# Shaping a minibinder against a YdhG-like protein

Let's begin with a phenylalanine, an aromatic ring on a strand of our target, with charged side chains for neighbors. That target is a YdhG-like domain-containing protein from Chloroflexota, possibly just one domain of it.

Here is the target: MPLHQDSPTVLSVIDGMTKKRRALVMRLREIVLSLGGVEERTLYDHFCREWTPAFYTRGTQLCHVHDFGADLRATMFVGMKTLEPFIMASDGLSLENHRMVAETPAPRNTKELRMPITSMKDVDEFVALVRVKWEFVHRAGV

And here is our starting binder, 91 residues long: MRRRLRPLTPDELDEVVDIFLSKYDRFREARGSKPSPEDLEDLVRSVLEDVEPAGLELSPEEFADRVADAARQDYSPAAAEEFVDAIRRVA

Folding the sequences together gives this model.
């Protein structure tokens, strides 16, 4: 039995956001779910004491979204030995996305990409990264 | 009831360890001090909440061992002991 039986739905968390943020997160959600094989759920952030939308494929977290009040951020974890080379080899990403991934520091071998989301352009840039991660997870092989 | 959980691969386990340590570093950054034992337990629970719904089996012993190895390398033996204690208290 899952530990968080009473967790809210992703849609209910989005519904509690401001009108502008709701539109941005709904667009992000729509695109991510359209990739196929994506499960959405909410995660409780114990430090912020808030439920956050999160998206998974084949057991791997693709991304999650925090509404911090002051700003809205989308987060993706990138393994430096695995996913990062795949991202850097991708032709489908903007130069800005390639630069951001390359320049993000990591404590060990996993980068935490945190992108502020203030416009639909930001959503489009972020979900382009999510698509590449989805492709990585669904690549032939293990 | 019949759900089959599979063990994490070594790469998946390393990613889980790195996510835990990232949460620890962010806590220290945000609060200006290291987490209390209770805060460390909350960090562990946060990681478990990512793994368990995905149908993956995370052995508390294997997680603790790998975290301890990483913590000795990147932090200190004292930090490794604190992390292991938190993992065992939650598991």
């Amino acid at each position: 039995m899952p530990l968080h039986q009473d967790s809210p739905t992703v849609l209910s968390v989005i519904d509690g956001m401001t009108k502008k943020r709701r539109a941005l997160v709904m667009r992000l959600r729509e695109i991510v779910l359209s990739l196929g094989g994506v499960e959405e759920r909410t995660l409780y952030d114990h430090f912020c004491r808030e439920w956050t939308p999160a998206f998974y494929t084949r057991g791997t977290q693709l991304c999650h979204v925090h509404d911090f009040g002051a700003d809205l951020r989308a987060t993706m974890f990138v393994g430096m030995k695995t996913l990062e080379p795949f991202i850097m080899a991708s032709d489908g990403l903007s130069l800005e996305n390639h630069r951001m991934v390359a320049e993000t520091p990591a404590p060990r071998n996993t980068k935490e990409l945190r992108m502020p989301i203030t416009s639909m352009k930001d959503v489009d840039e972020f979900v382009a990264l999510v698509r590449v991660k989805w492709e990585f997870v669904h690549r032939a092989g293990v | 009831m019949r759900r089959r959980l599979r063990p994490l691969t070594p790469d998946e386990l390393d990613e889980v360890v790195d996510i835990f340590l990232s949460k620890y570093d962010r806590f220290r950054e945000a609060r200006g001090s290291k987490p209390s034992p209770e805060d460390l337990e909350d960090l562990v629970r946060s990681v478990l909440e990512d793994v368990e719904p995905a149908g993956l089996e995370l052995s508390p012993e294997e997680f603790a061992d790998r975290v301890a190895d990483a913590a000795r390398q990147d932090y200190s033996p004292a930090a490794a002991e604190e992390f292991v204690d938190a993992i065992r208290r939650v598991a």

Every structure and outcome you will meet comes from prediction, with nothing measured at the bench. The phenylalanine is the target's F77. A script picks mutations in the binder, and we compare each candidate with the reference, the best design so far. Our first reference is the starting binder, which the model cannot place reliably on the target.

## 1. E15S and S22E

We start on helix 1, removing one negative charge and adding another. Neither old residue has a known partner. The predicted effect on binding is unfavorable. The candidate's placement is uncertain too, so we have no contacts to explain why.

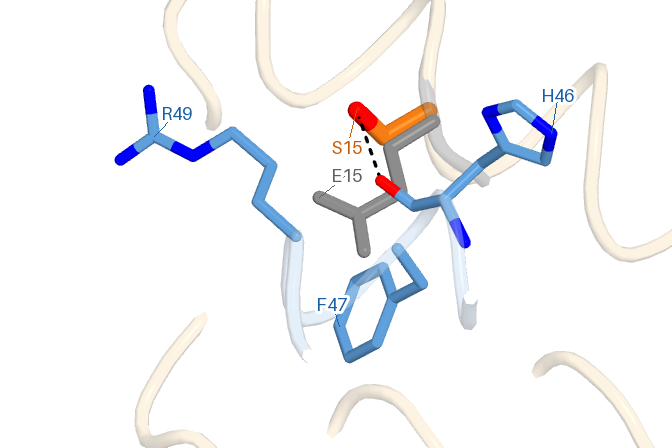
E15S near target H46, F47 and R49, with the old binder laid onto the new pose; in close-ups, old side chains are gray, new ones orange and target residues blue. In every panel, a dashed line is a polar contact in that particular model; the discussion ignores those that don't recur across predictions.

## 2. I19V and R26E

Still on helix 1, and without contacts to guide us, we shorten a hydrophobic side chain and reverse a charge. Predicted affinity is lower than the reference's. No dependable pose emerges, and we cannot separate the two mutations.

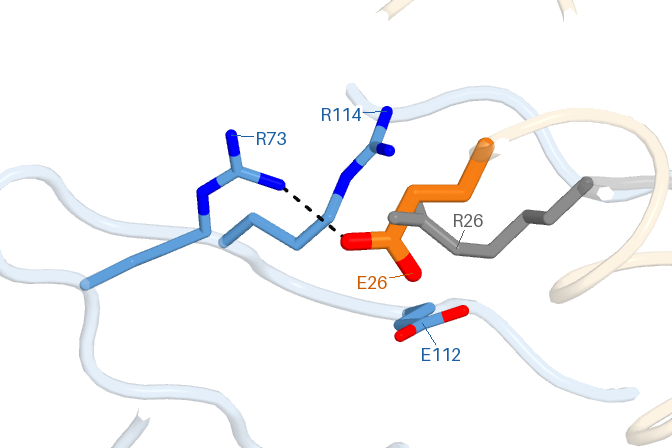
R26E with target R73, E112 and R114.

## 3. R31K, L43F, A54K and Q73L

These mutations span helices 1 to 3, bringing in two lysines, a ring and a leucine. Grafting them onto the reference loosens its predicted grip. The binder still has no settled position, so the cause stays open.

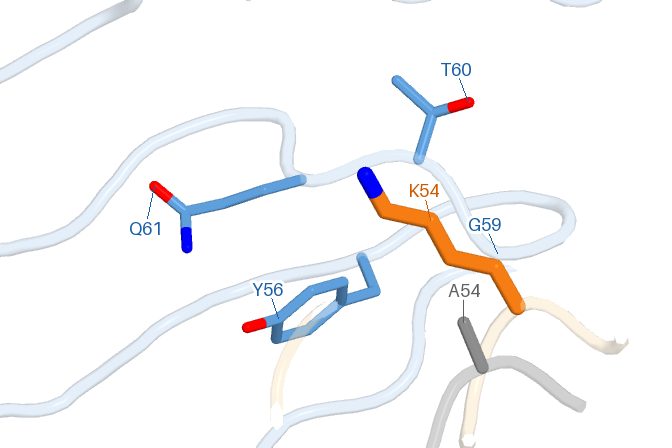
A54K with target Y56, G59, T60 and Q61.

## 4. L21V, L43Y, E52R and P53V

Next comes a smaller side chain on helix 1, while helix 2 gains a tyrosine, reverses a charge and loses a proline. The prediction shows essentially no effect, and we keep the reference.

We do get a glimpse of contacts. Binder Y43 rests against the target's H46, V21 and V53 graze the target's R108 and R41 respectively, and R52 finds no lasting partner. Evidently, touching the target need not bring a gain.

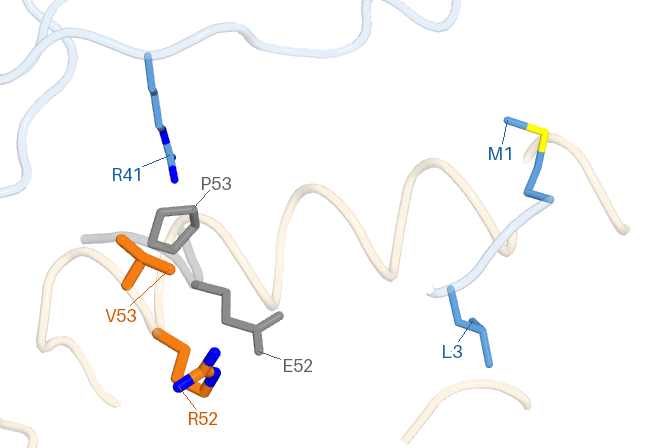
P53V and E52R with target M1, L3 and R41.

## 5. S22D and P53D

Now we put an aspartate on each of the first two helices. Against the reference, computed affinity comes out lower. The pose is again unreliable, though this is the second time an acid at position 22 has been part of a setback.

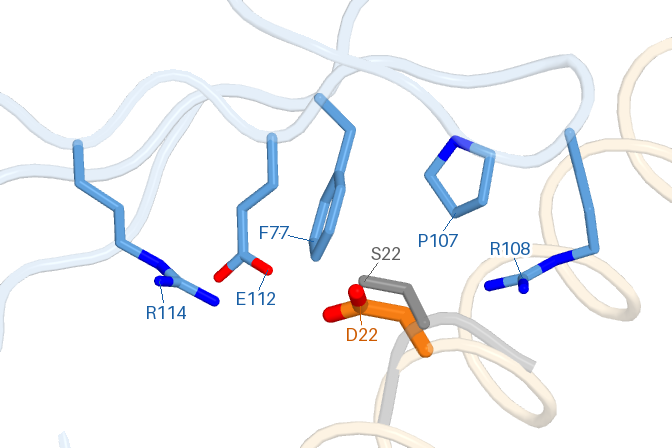
S22D with target F77, P107, R108, E112 and R114.

## 6. I19F, R31L, D39M and E52I

This candidate enlarges position 19 and makes three charged residues on helices 1 and 2 hydrophobic. Together they weaken the modelled hold on the target. Extra greasy surface does not settle the binder here, and there is no trustworthy interface to inspect.

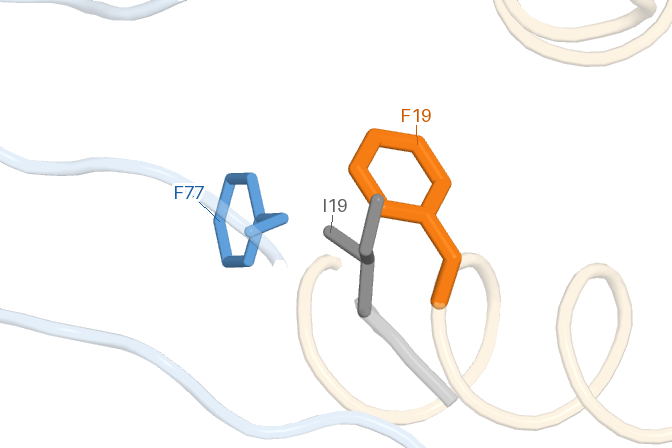
I19F with target F77.

## 7. D11L and D39N

We remove two negative charges, one early in helix 1 and one in helix 2. For predicted binding, that is unfavorable. With the placement unresolved, we cannot tell which acid, if either, is missed.

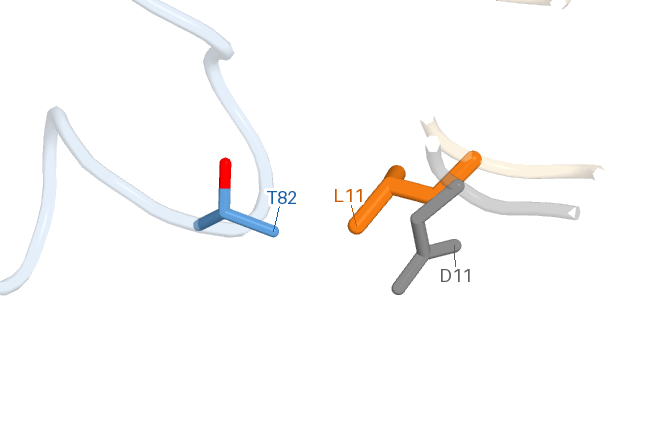
D11L with target T82.

## 8. D18N and E52M

An aspartate on helix 1 becomes its neutral amide, and a glutamate on helix 2 becomes methionine. This candidate's expected affinity falls below the reference's. It too lacks a convincing pose, so the loss goes unexplained.

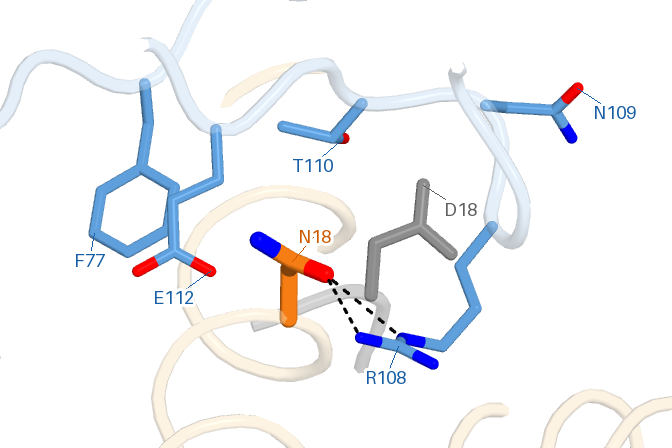
D18N with target F77, R108, N109, T110 and E112.

## 9. R26Y, D39E, R45H and P53R

Here helix 1 takes a tyrosine, while helix 2 takes a longer acid, a histidine and an arginine. Adding the set slackens the predicted grip. The model remains unsure where the binder goes, and our reference is still the starting design.

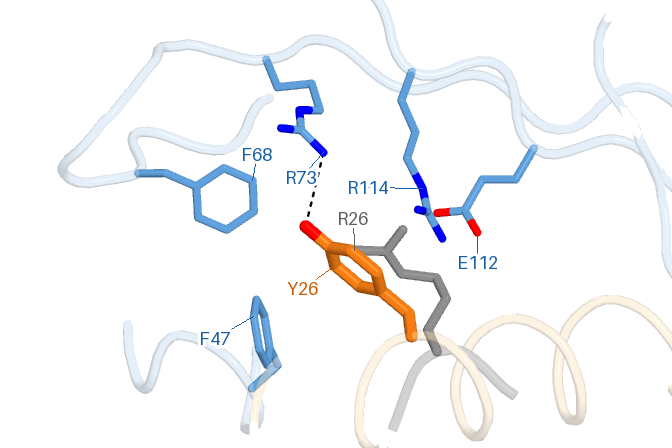
R26Y with target F47, F68, R73, E112 and R114.

## 10. S22I and E49D

We swap a small polar residue on helix 1 for a branched hydrophobic one, and shorten an acid on helix 2. Neither has established contacts. The predicted effect is strongly favorable, and this becomes our reference.

Now we have a pose to read. Binder I22 nestles against the target's F77, T110 and E112, and D49 makes a backbone hydrogen bond with the target's R41. Isoleucine plausibly covers that ring in a way serine, glutamate and aspartate cannot. Still, the mutations arrive together, so they share the credit.

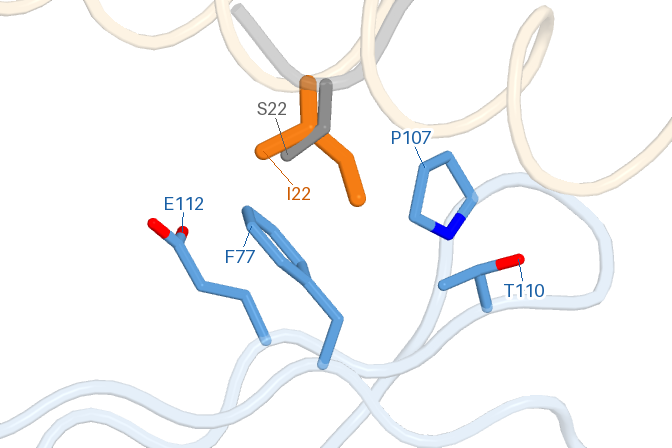
S22I with target F77, P107, T110 and E112.

## 11. D11E and P77E

Binder D11, on helix 1, leans on the target's T82, while binder P77, on helix 4, has no regular partner. With glutamate at both, predicted affinity is similar, and the reference stays. Neither glutamate holds on to the target, which suggests the T82 contact is dispensable.

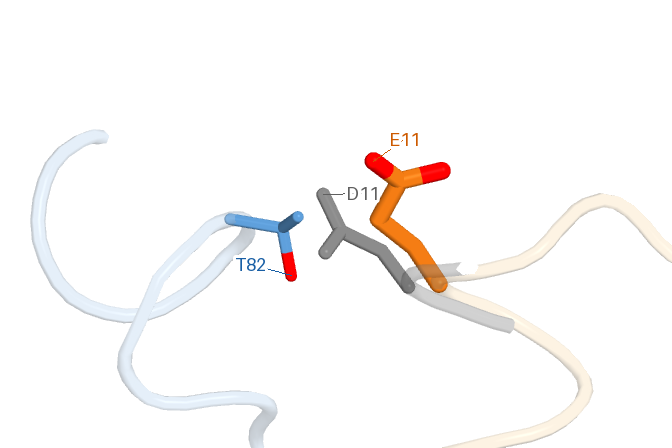
D11E with target T82.

## 12. D18M, I19M, R26L and Q73N

On helix 1, D18 forms a salt bridge with the target's R108 and hydrogen bonds with T110 and the backbone of N109 and T110. Binder I19 lies against the target's F77. Binder R26 pairs with the target's E112 but sits near the like-charged R114, and Q73, on helix 3, brushes R108. Grafting in all four mutations loosens the predicted grip drastically.

The model can no longer place the binder reliably. Methionine cannot reproduce the aspartate's charge or hydrogen bonding, so D18M is a natural suspect, although any of the four could contribute.

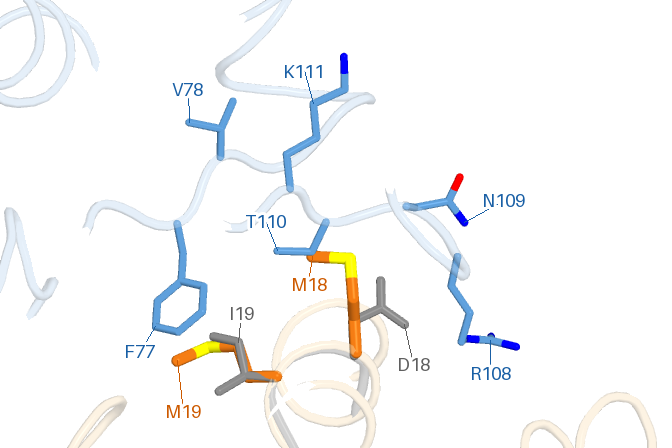
D18M and I19M with target F77, R108, N109 and T110, the candidate laid onto the earlier design's pose.

## 13. A30W and D42L

Binder A30, on helix 1, touches the target's F47, and D42, on helix 2, touches H46. We make both larger and more hydrophobic. The model sees no real effect on binding, so we keep neither.

The tryptophan reaches the target's C48 as well as F47, and the leucine stays on H46. This loop seems to tolerate bulk without rewarding it.

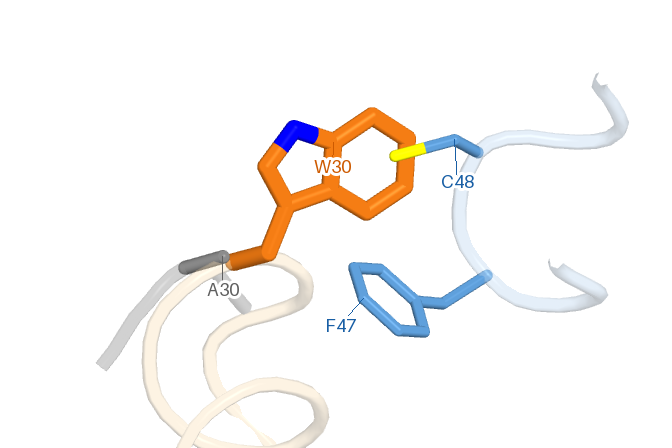
A30W with target F47 and C48.

## 14. E15A and D50S

Binder E15, on helix 1, skims the target's F77, G79 and T110, while D50, on helix 2, hydrogen bonds to Y56. Shorten both, and computed affinity is lower than the reference's.

A15 just reaches the target's T110, S50 only grazes Y56, and binder R31 comes away from the target's F47. The lost hydrogen bond is a likely cost, since serine is shorter and uncharged, but it is not tested alone.

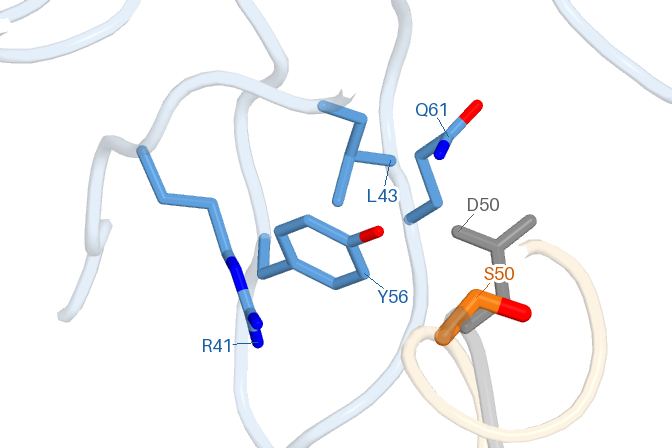
D50S with target R41, L43, Y56 and Q61.

## 15. P53D and L56N

Binder P53, on helix 2, makes only glancing contact with the target's R41, and L56, in the following loop, makes no consistent contact. Grafting on these polar replacements improves the predicted grip, giving us a new reference.

D53 now sits against the target's R41, and N56 hydrogen bonds to the backbone of G59. Binder D50 and A54 also settle onto the target's L43 and Y56, respectively, so this end of the helix may be seating better. Remember that P53D was part of a loss in candidate 5: its company and background appear to matter.

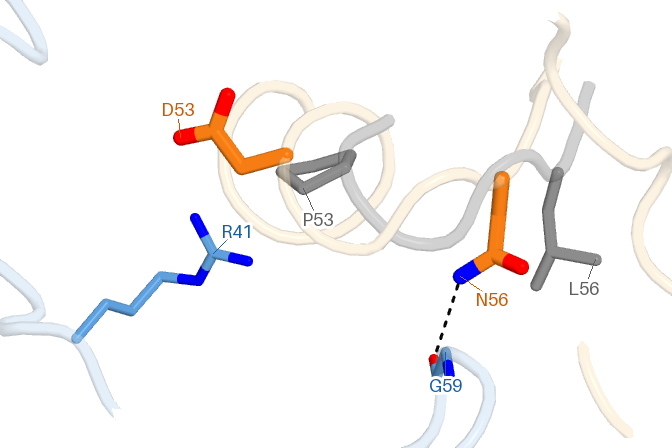
P53D and L56N with target R41 and G59.

## 16. R26E, S46N, D53L and V84A

Binder R26 lies between the target's attractive E112 and repulsive R114. On helix 2, S46 brushes the target's Y44 and H46, and D53 contacts R41. V84, on helix 4, has no steady partner. The combined prediction is favorable, and all four mutations go forward.

E26 trades partners, bridging to the target's R114 while sitting near the like-charged E112. N46 hydrogen bonds to the backbone of the target's Y44, and L53 spreads across R41, L43 and Y56, a surface that should suit a hydrophobic side chain. A84 stays out of contact.

Elsewhere, binder D50 gains a hydrogen bond to the target's Q61, N56 presses against G59, and D11 leaves T82. Broader packing and added hydrogen bonds could explain the gain, but no single mutation can claim it.

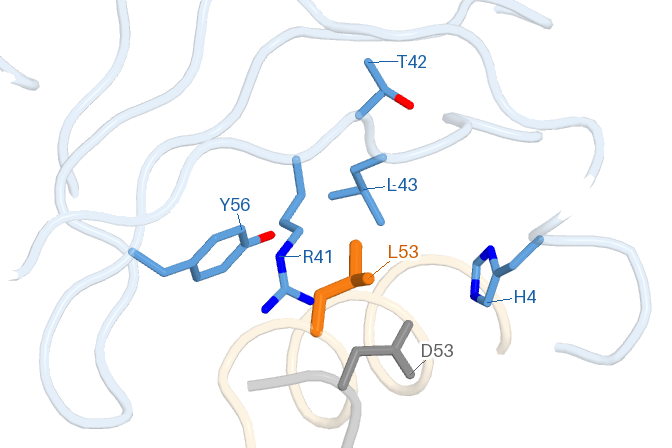
D53L with target R41, L43 and Y56.

## 17. E15S, E52R, L53E and A70V

Binder E15 now rests on the target's T110, and L53 covers R41, L43 and Y56. E52, on helix 2, grazes the target's M1, while A70, on helix 3, grazes R108. With these four replaced, predicted affinity is far lower than the reference's.

S15 and V70 make only faint contact, and R52 none that lasts. E53 keeps the leucine's neighbors and even adds a salt bridge to the target's R41. Binder L21 and D25 pick up the target's R108, but I22 leaves F77, R31 leaves F47, and N46 shifts its hydrogen bond from Y44 to H46.

Perhaps covering a charge against the target's L43 and Y56 costs more than the bridge repays. The earlier D53 would fit that idea, since it touched only R41, but the other mutations cloud the picture.

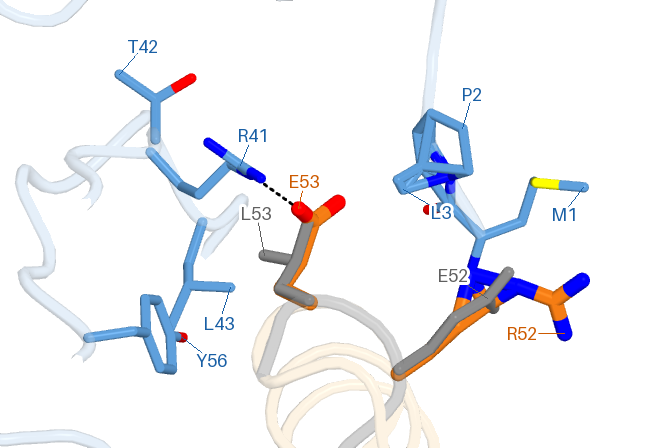
L53E and E52R with target M1, R41, L43 and Y56.

## 18. V16Y and D69K

Neither V16, on helix 1, nor D69, on helix 3, engages the target steadily. Grafting in a ring and a reversed charge leaves the predicted grip about the same, and the reference stands.

The new residues stay out of contact too. Yet binder I22 again leaves the target's F77, and N46 again moves from Y44 to H46. So those shifts alone probably do not explain the previous candidate's large loss.

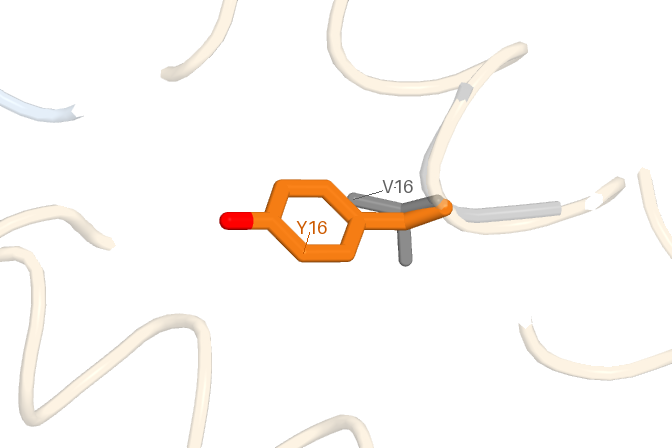
V16Y, with no target residue close enough to draw.

## 19. E12L and E82A

Binder E12, on helix 1, just reaches the target's G59, and E82, on helix 4, has no stable contact. Removing both charges has no appreciable effect on predicted binding, so the reference holds.

L12 skims the target's G59 and T60, A82 stays clear, and binder D11 returns to the target's T82. These look like changes at the margins.

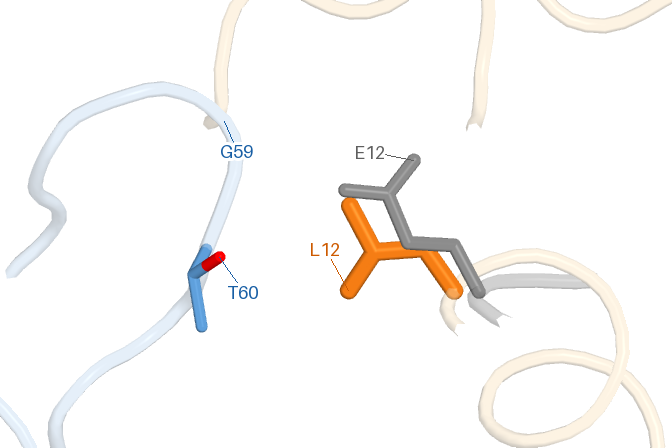
E12L with target G59 and T60.

## What this target asks of a binder

Our best design is candidate 16, carrying S22I, R26E, S46N, E49D, P53L, L56N and V84A. It is predicted to bind far better than the start, and the model is confident of its interface.

Here is its sequence: MRRRLRPLTPDELDEVVDIFLIKYDEFREARGSKPSPEDLEDLVRNVLDDVELAGNELSPEEFADRVADAARQDYSPAAAEEFADAIRRVA

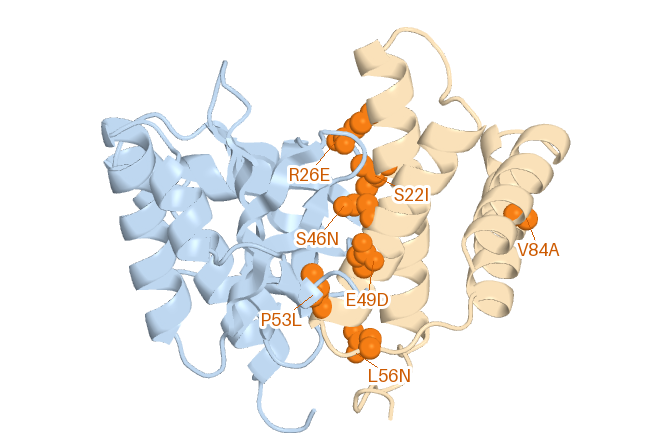
The final complex, with the target pale blue, the binder pale orange and side chains that differ from the start as orange spheres.

So what do the predictions favor? On helix 1, they favor hydrophobic side chains at 19 and 22 against the target's F77, beside an aspartate at 18 that engages R108 and the N109–T110 backbone. Binder E15 rests on the target's T110, E26 pairs with R114, and F27 and R31 lie against F47. From helix 3, D74 also bridges to the target's R108.

Along helix 2, they favor leucine at 53 over the target's R41, L43 and Y56, with a small A54 alongside. Around it go hydrogen-bonding side chains: D50 for the target's Y56 and Q61, and asparagines at 46 and 56 for the backbone of Y44 and G59.

The predictions lean against acids at 22, glutamate at 53, stripping the charge from 18, and shortening 15 or 50. They offer little for extra bulk at 30 and 42 or for changes away from the interface. Every mutation here came with others, so treat these preferences as inferences to test.